Client: The target is a DUF6231 family protein from unclassified Salinisphaera: MADAAPPPDLLDYLADNLGDPPPARILLVAEDETPLAARIRERAPDADCLTLTPAEMDDARVGEQAFDLAIVTDLLESRPTRAAAQGLGRLRDIYSHRFWLIVSPAADWTNADLIGYGLKRAGHFADWRLYRFNIHDYKDVPDWLNSRYWANPERWGQERW

The starting minibinder is: SLYEVAREMLEEEGFSEEAIERFLSHIRTDDDRVSIIQANEQKIDGKNFQIFRLRDRKNRILQTLLIDVKDGKVYAQSLDDGKIELLN

Predicted structure:
């Protein structure tokens, strides 16, 4: 059964919320990375992006590389539960201390499972779930008071992540 | 549905059934293409809020709803000027 691609508005949200400045080194994990990679490269053209499938992530092809951000889809859907759990561990412990996990409606993992793994539910896009992990869950997000937001009143009171 | 998702998110944060029902009564859309995203908790005027934004397919904000973590009172933030208003 082929998984549907993540909703375009979810991908747009992630690409629009990479931070300022955007992360320098980004890991993208997807079975088909094309729509995610295109969005990320458009918003962060100077970022060094590595793209892996979930299976390639298990192969340790990245070695001990550290990334400033990982964006992960297809992991829970394409891998057996034990392999997916190991992949989440690699993300947390080796590849990046900060990542987004995109969870399709086809995934068997419940919210309780993911919270038990240390993830925080960040949002929903239709039936798709978005989770985040940051080893410093209370790290400061870009302040809505930063000079760019002050110069643009339309952004006052808008979400910061 | 959007309502069921919002209920689950609020239950995760520990809000009472009363507060959750109050919050849900102020969601103004049932369109299944509306996303809901929880923003970081913020302290405003001495109150701590969980903040939820509803967005359309182009990520434009449709509603910003805030719920006081202590008493469960629900507020809306105006899209025009950012003012926060208590809802019933």
């Amino acid at each position: 059964m082929a998984d549907a691609a993540p909703p375009p508005d979810l991908l747009d949200y992630l690409a629009d919320n990479l931070g300022d400045p955007p992360p320098a080194r980004i890991l993208l994990v997807a079975e088909d990375e094309t729509p995610l990679a295109a969005r990320i490269r458009e918003r962060a053209p100077d970022a060094d992006c590595l793209t892996l499938t979930p299976a390639e992530m298990d192969d340790a092809r990245v070695g001990e590389q550290a990334f400033d951000l990982a964006i992960v889809t297809d992991l829970l859907e394409s891998r057996p539960t034990r392999a997916a759990a190991q992949g989440l561990g690699r993300l947390r412990d080796i590849y990046s201390h900060r990542f987004w996990l995109i969870v399709s409606p086809a995934a068997d993992w419940t919210n309780a499972d993911l919270i038990g793994y240390g993830l925080k539910r960040a949002g929903h896009f239709a039936d798709w779930r978005l989770y985040r992990f940051n080893i410093h869950d209370y790290k400061d997000v870009p302040d809505w008071l930063n000079s760019r937001y002050w110069a643009n009143p339309e952004r006052w009171g808008q979400e910061r992540w | 549905s959007l309502y069921e998702v919002a209920r689950e998110m609020l239950e995760e944060e520990g809000f009472s059934e009363e507060a959750i029902e109050r919050f849900l009564s102020h969601i103004r859309t049932d369109d299944d293409r509306v996303s809901i995203i929880q923003a970081n908790e913020q302290k405003i005027d001495g109150k701590n809020f969980q903040i939820f934004r509803l967005r359309d397919r182009k990520n434009r904000i449709l509603q910003t709803l805030l719920i006081d973590v202590k008493d469960g009172k629900v507020y809306a933030q105006s899209l025009d000027d950012g003012k926060i208003e208590l809802l019933n």

Consultant: All structures and binding outcomes here are computed, and none has been measured experimentally.

Client: Binder I36, in the first strand, hydrogen-bonds backbone to backbone with target H124, and loop residue N59 bonds to target D9's backbone. What is the predicted consequence of I36F with N59M?

Consultant: Reduced binding, with no reliable placement on the target. Methionine cannot donate asparagine's side-chain hydrogen bond, and phenylalanine may crowd the strand pairing, but either swap could be responsible.

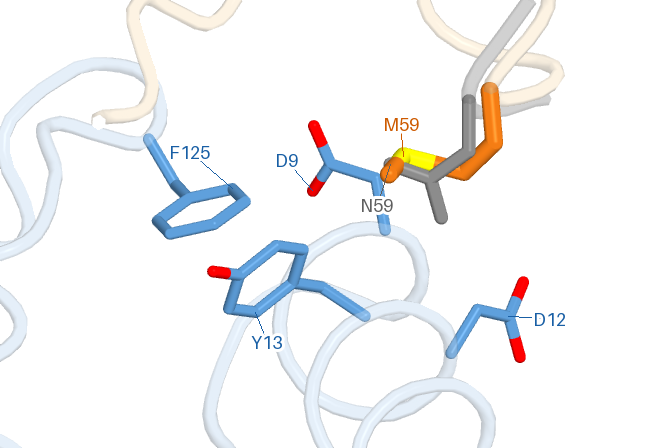
N59M near target D9, D12, Y13 and F125, with the old side chain gray, the new one orange and target residues blue. Throughout, dashed lines are the polar contacts of just the one model drawn; only those that persist from model to model count as bonds in the text.

Client: E8, in the binder's first helix, forms a salt bridge with target R121. Does E8Y strengthen, weaken or preserve binding?

Consultant: It weakens it, by this estimate, and the docking becomes uncertain. Tyrosine probably lacks the negative charge that R121 favors.

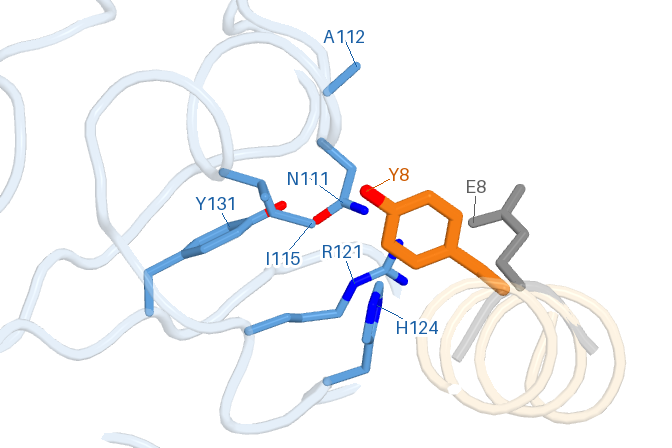
E8Y laid onto the earlier pose, near target N111, I115, R121 and H124.

Client: R55, in the binder's third strand, only grazes target Y13. Does R55F make a weaker binder?

Consultant: Yes, weaker in the prediction, with no dependable binding arrangement. So faint an original contact does not explain the loss. The starting design remains the incumbent.

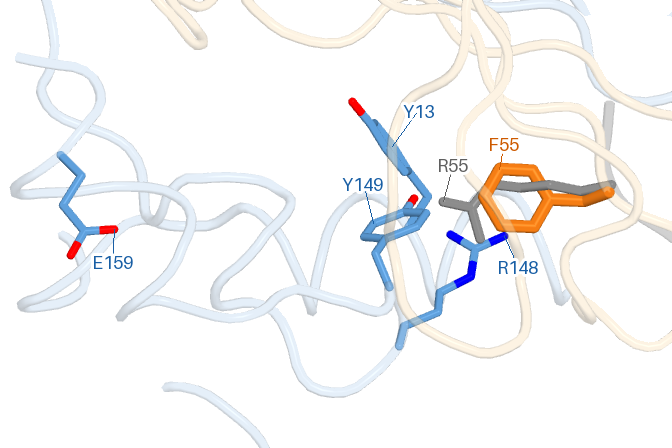
R55F with target Y13, R148, Y149 and E159.

Client: Binder Q38, in the first strand, pairs its backbone with target A122. Summarise the effect of Q38A.

Consultant: Enhanced predicted binding, making this variant the incumbent. The backbone bond survives, the binder shifts, and its R55 now rests against target Y13. The pairing needs no long side chain, and trimming it may let the binder settle better.

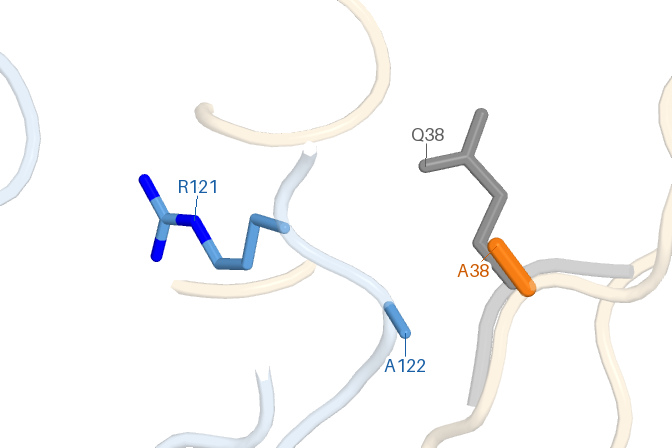
Q38A beside target R121 and A122.

Client: E12, in the binder's first helix, hydrogen-bonds to target N111, leans on I115 and forms a salt bridge with R121. What is your estimate for E12D?

Consultant: Stronger predicted binding, so D12 joins A38 in the incumbent. The binder moves and gives up the I115 contact, but keeps its links to N111 and R121. The shorter acid may hold those partners with less flexibility to lose.

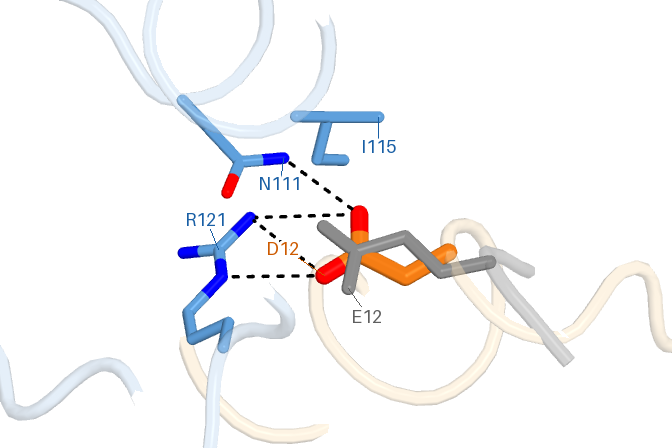
E12D with target N111, I115 and R121.

Client: Binder I36 pairs with target H124, while Q50, in the third strand, has no lasting target contact. Is I36Q with Q50D weaker?

Consultant: Yes, far weaker, as modelled. The binder docks differently: Q36 bonds to target D9 and lies against D9 and F125, while D50 bonds to target Y138. These contacts apparently cannot replace the lost H124 pairing, though neither swap is isolated.

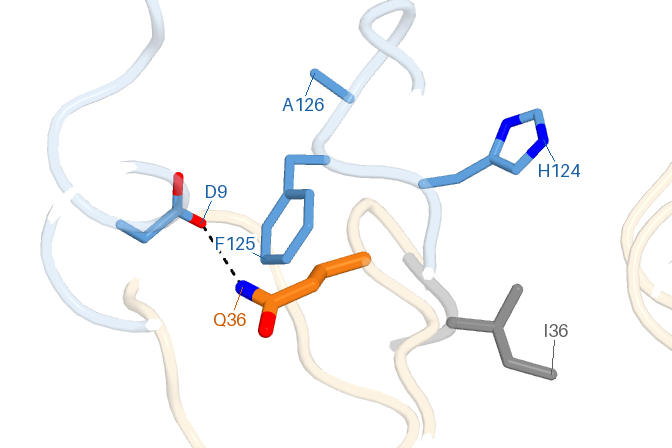
I36Q with the old binder laid onto the new pose, near target D9, H124, F125 and A126.

Client: V5, in the binder's first helix, sits against target H124. What does V5T do to binding?

Consultant: It sharply reduces predicted binding, and no convincing complex emerges. Threonine is about valine's size but has a hydroxyl in place of a methyl, suggesting this contact needs a nonpolar surface.

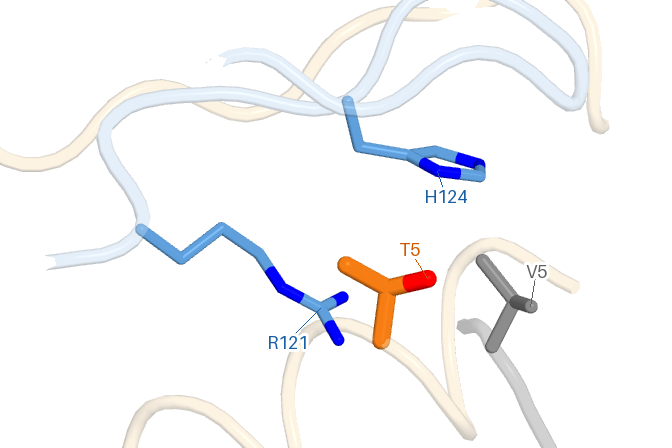
V5T near target R121 and H124.

Client: In the incumbent, A38's backbone bonds to target A122 and R132, and loop residue N40 also bonds to R132. Would A38P with N40D strengthen, weaken or preserve binding?

Consultant: Weaken it greatly, by this estimate. In the shifted complex, binder D40 gains a salt bridge with R132 and M9 meets target G123, but P38 merely rests on A122 and binder D12 loses its R121 bridge. Proline has no backbone NH for strand pairing, making it the likelier cause, though the swaps come together.

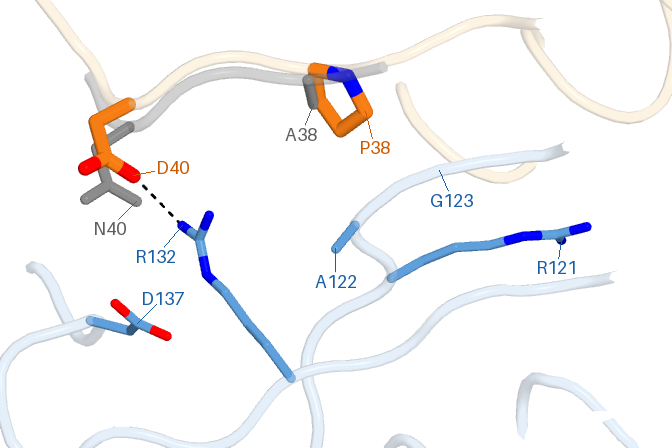
A38P and N40D with target R121, A122, G123, R132 and D137.

Client: Binder E8 and D12 both form salt bridges with target R121, and D12 also bonds to N111. Does E8R with D12I weaken binding?

Consultant: Yes, the prediction is much weaker, with no trustworthy docking. Together the swaps remove both acids and put a positive charge near R121, plausibly turning attraction into repulsion.

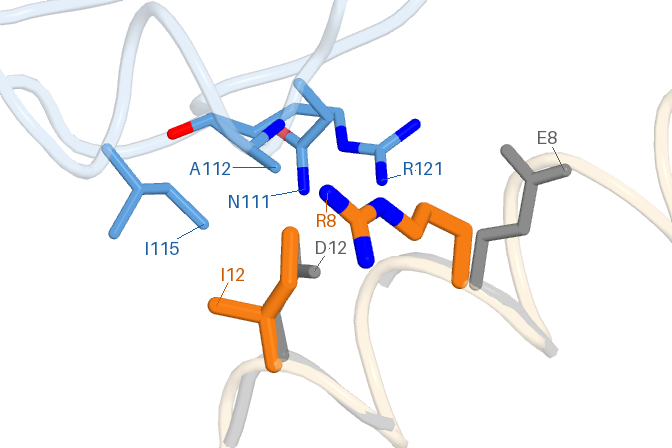
E8R and D12I laid onto the earlier pose, near target N111, A112, I115 and R121.

Client: And the consequence of D12K alone, replacing that partner of target N111 and R121?

Consultant: Greatly reduced predicted binding, again without a clear placement. Lysine probably repels R121, even with binder E8 retained, and cannot accept a hydrogen bond as aspartate can.

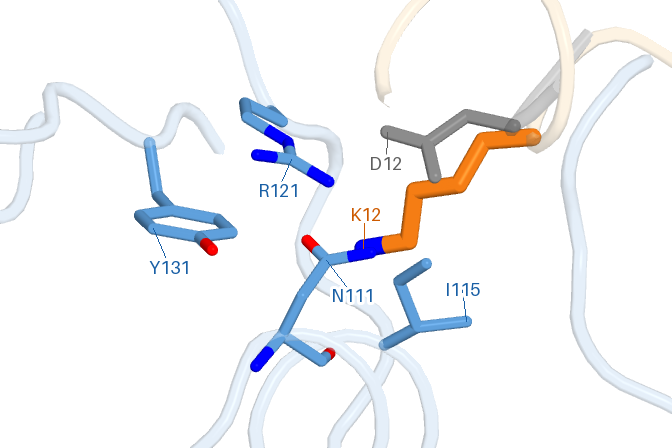
D12K laid onto the earlier pose, near target N111, I115, R121 and Y131.

Client: Binder I36 bonds to target H124's backbone, and loop residue E41 has no persistent partner. What is your estimate for I36Y with E41Q?

Consultant: Much weaker predicted binding, with the arrangement unresolved. Beta-branched isoleucine favors a strand shape and may support the pairing better than its replacements, but E41Q could contribute too.

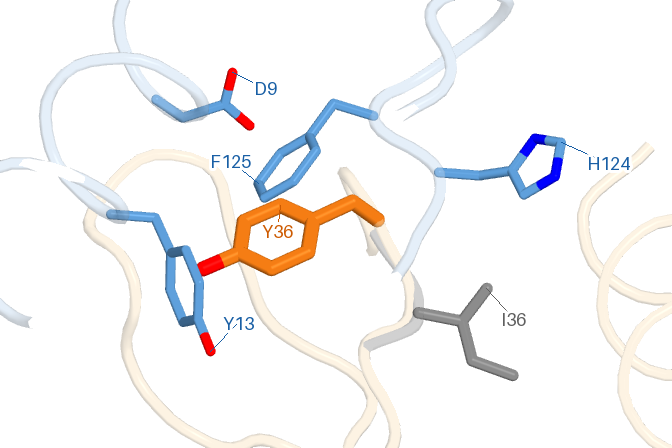
I36Y laid onto the earlier pose, near target D9, Y13, H124 and F125.

Client: E13, in the binder's first helix, has no consistent target contact. Does E13A make a weaker binder?

Consultant: Yes, far weaker by prediction. Alanine makes no stable contact either, but the binder shifts and its D12 loses the bridge to target R121. E13's charge may help orient the helix toward this basic patch, an indirect effect at best.

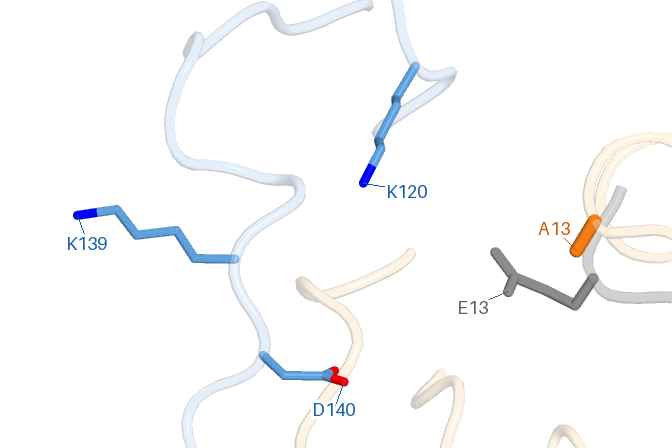
E13A with target K120, K139 and D140.

Client: Back to binder E8 and its salt bridge with target R121. Summarise the effect of E8D.

Consultant: Reduced predicted binding. The binder shifts, and D8 only brushes R121. Charge alone seems insufficient: this position apparently needs glutamate's reach, whereas position 12 benefits from shortening.

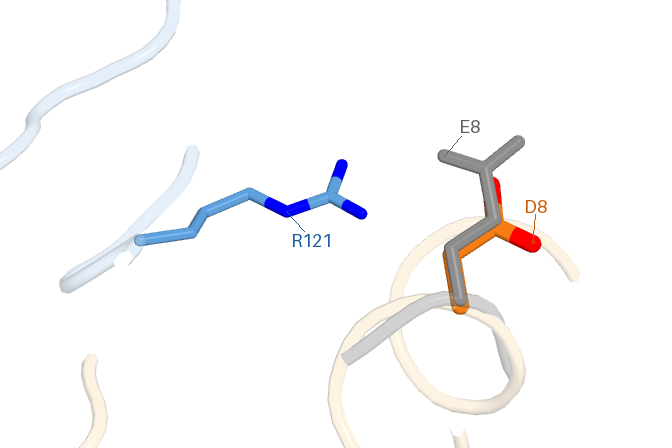
E8D beside target R121.

Client: In the binder's first strand, S35 lies against target F125 and I36 pairs with H124. Does S35A with I36W strengthen, weaken or preserve binding?

Consultant: It weakens it severely, by this estimate, leaving no credible docking. Tryptophan may disturb the pairing. Every variant replacing I36 fares worse, though each carries a second swap.

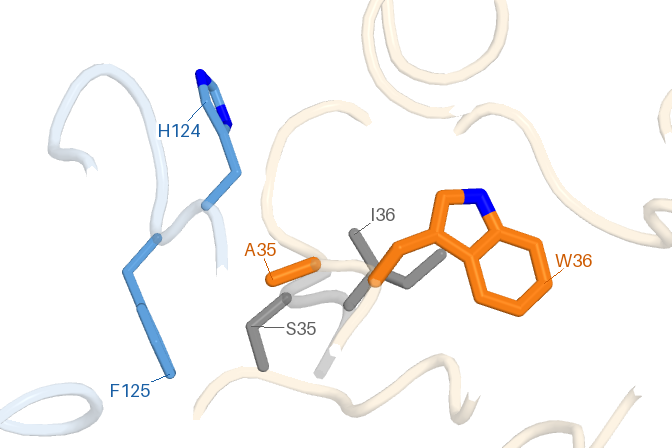
S35A and I36W near target H124 and F125.

Client: In the binder's loop, N40 hydrogen-bonds to target R132, while E41 has no regular partner. Is N40E with E41R weaker?

Consultant: No, it is predicted to be stronger, and it becomes the incumbent. The binder shifts, placing E40 near target D137 and R41 near target K120. Both are like-charge pairings, so these contacts do not explain the gain, and neither swap can be credited alone.

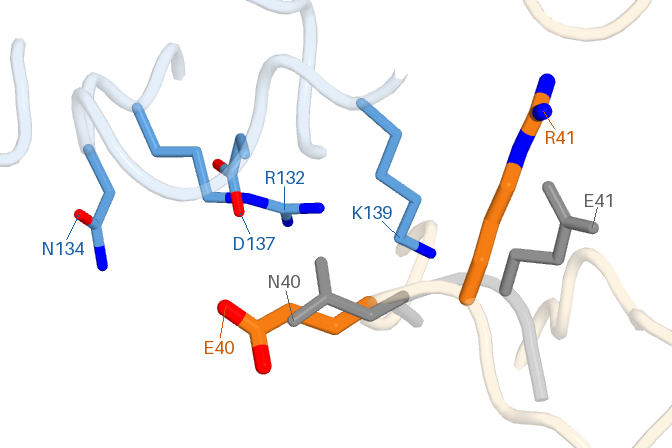
N40E and E41R with target R132, N134, D137 and K139.

Client: Which design comes out best overall?

Consultant: That last variant, carrying E12D, Q38A, N40E and E41R. Its modelled interface is confident, and its predicted binding is far better than the starting design's: SLYEVAREMLEDEGFSEEAIERFLSHIRTDDDRVSIIAAERQKIDGKNFQIFRLRDRKNRILQTLLIDVKDGKVYAQSLDDGKIELLN

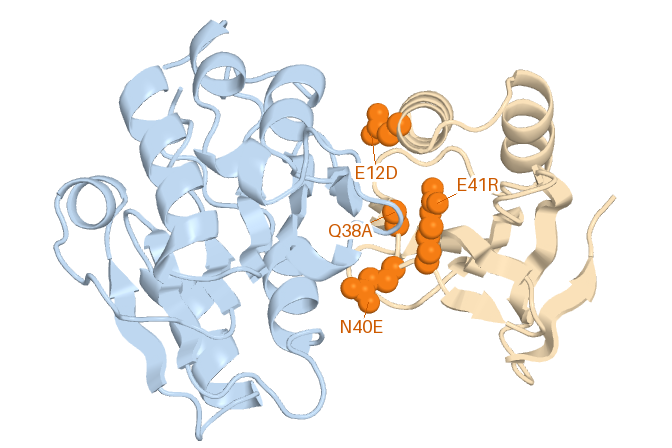
The final complex, with the target pale blue, the binder pale orange and side chains that differ from the start as orange spheres.

Client: What does this target want from a binder?

Consultant: The predictions favor a strand whose backbone pairs with target A122 and H124, with isoleucine kept at binder position 36 and a small alanine at 38. Alongside it, binder S35 and I37 cover target F125, while I37, R55 and N59 meet target Y13, and N59 bonds to target D9's backbone.

On the helix, they favor nonpolar V5 and M9 against target H124, and acids of the proper length around target R121: glutamate at 8 and aspartate at 12, which also bonds to N111. Binder E13 is worth keeping, and forms a salt bridge with target K120 in the final model. The loop pair E40 and R41 is favored for unclear reasons.

They disfavor neutral or positive replacements for those helix acids, threonine at 5 and phenylalanine at 55. Proline at 38 and aromatics or glutamine at 36 also look best avoided, though that evidence comes only from paired swaps.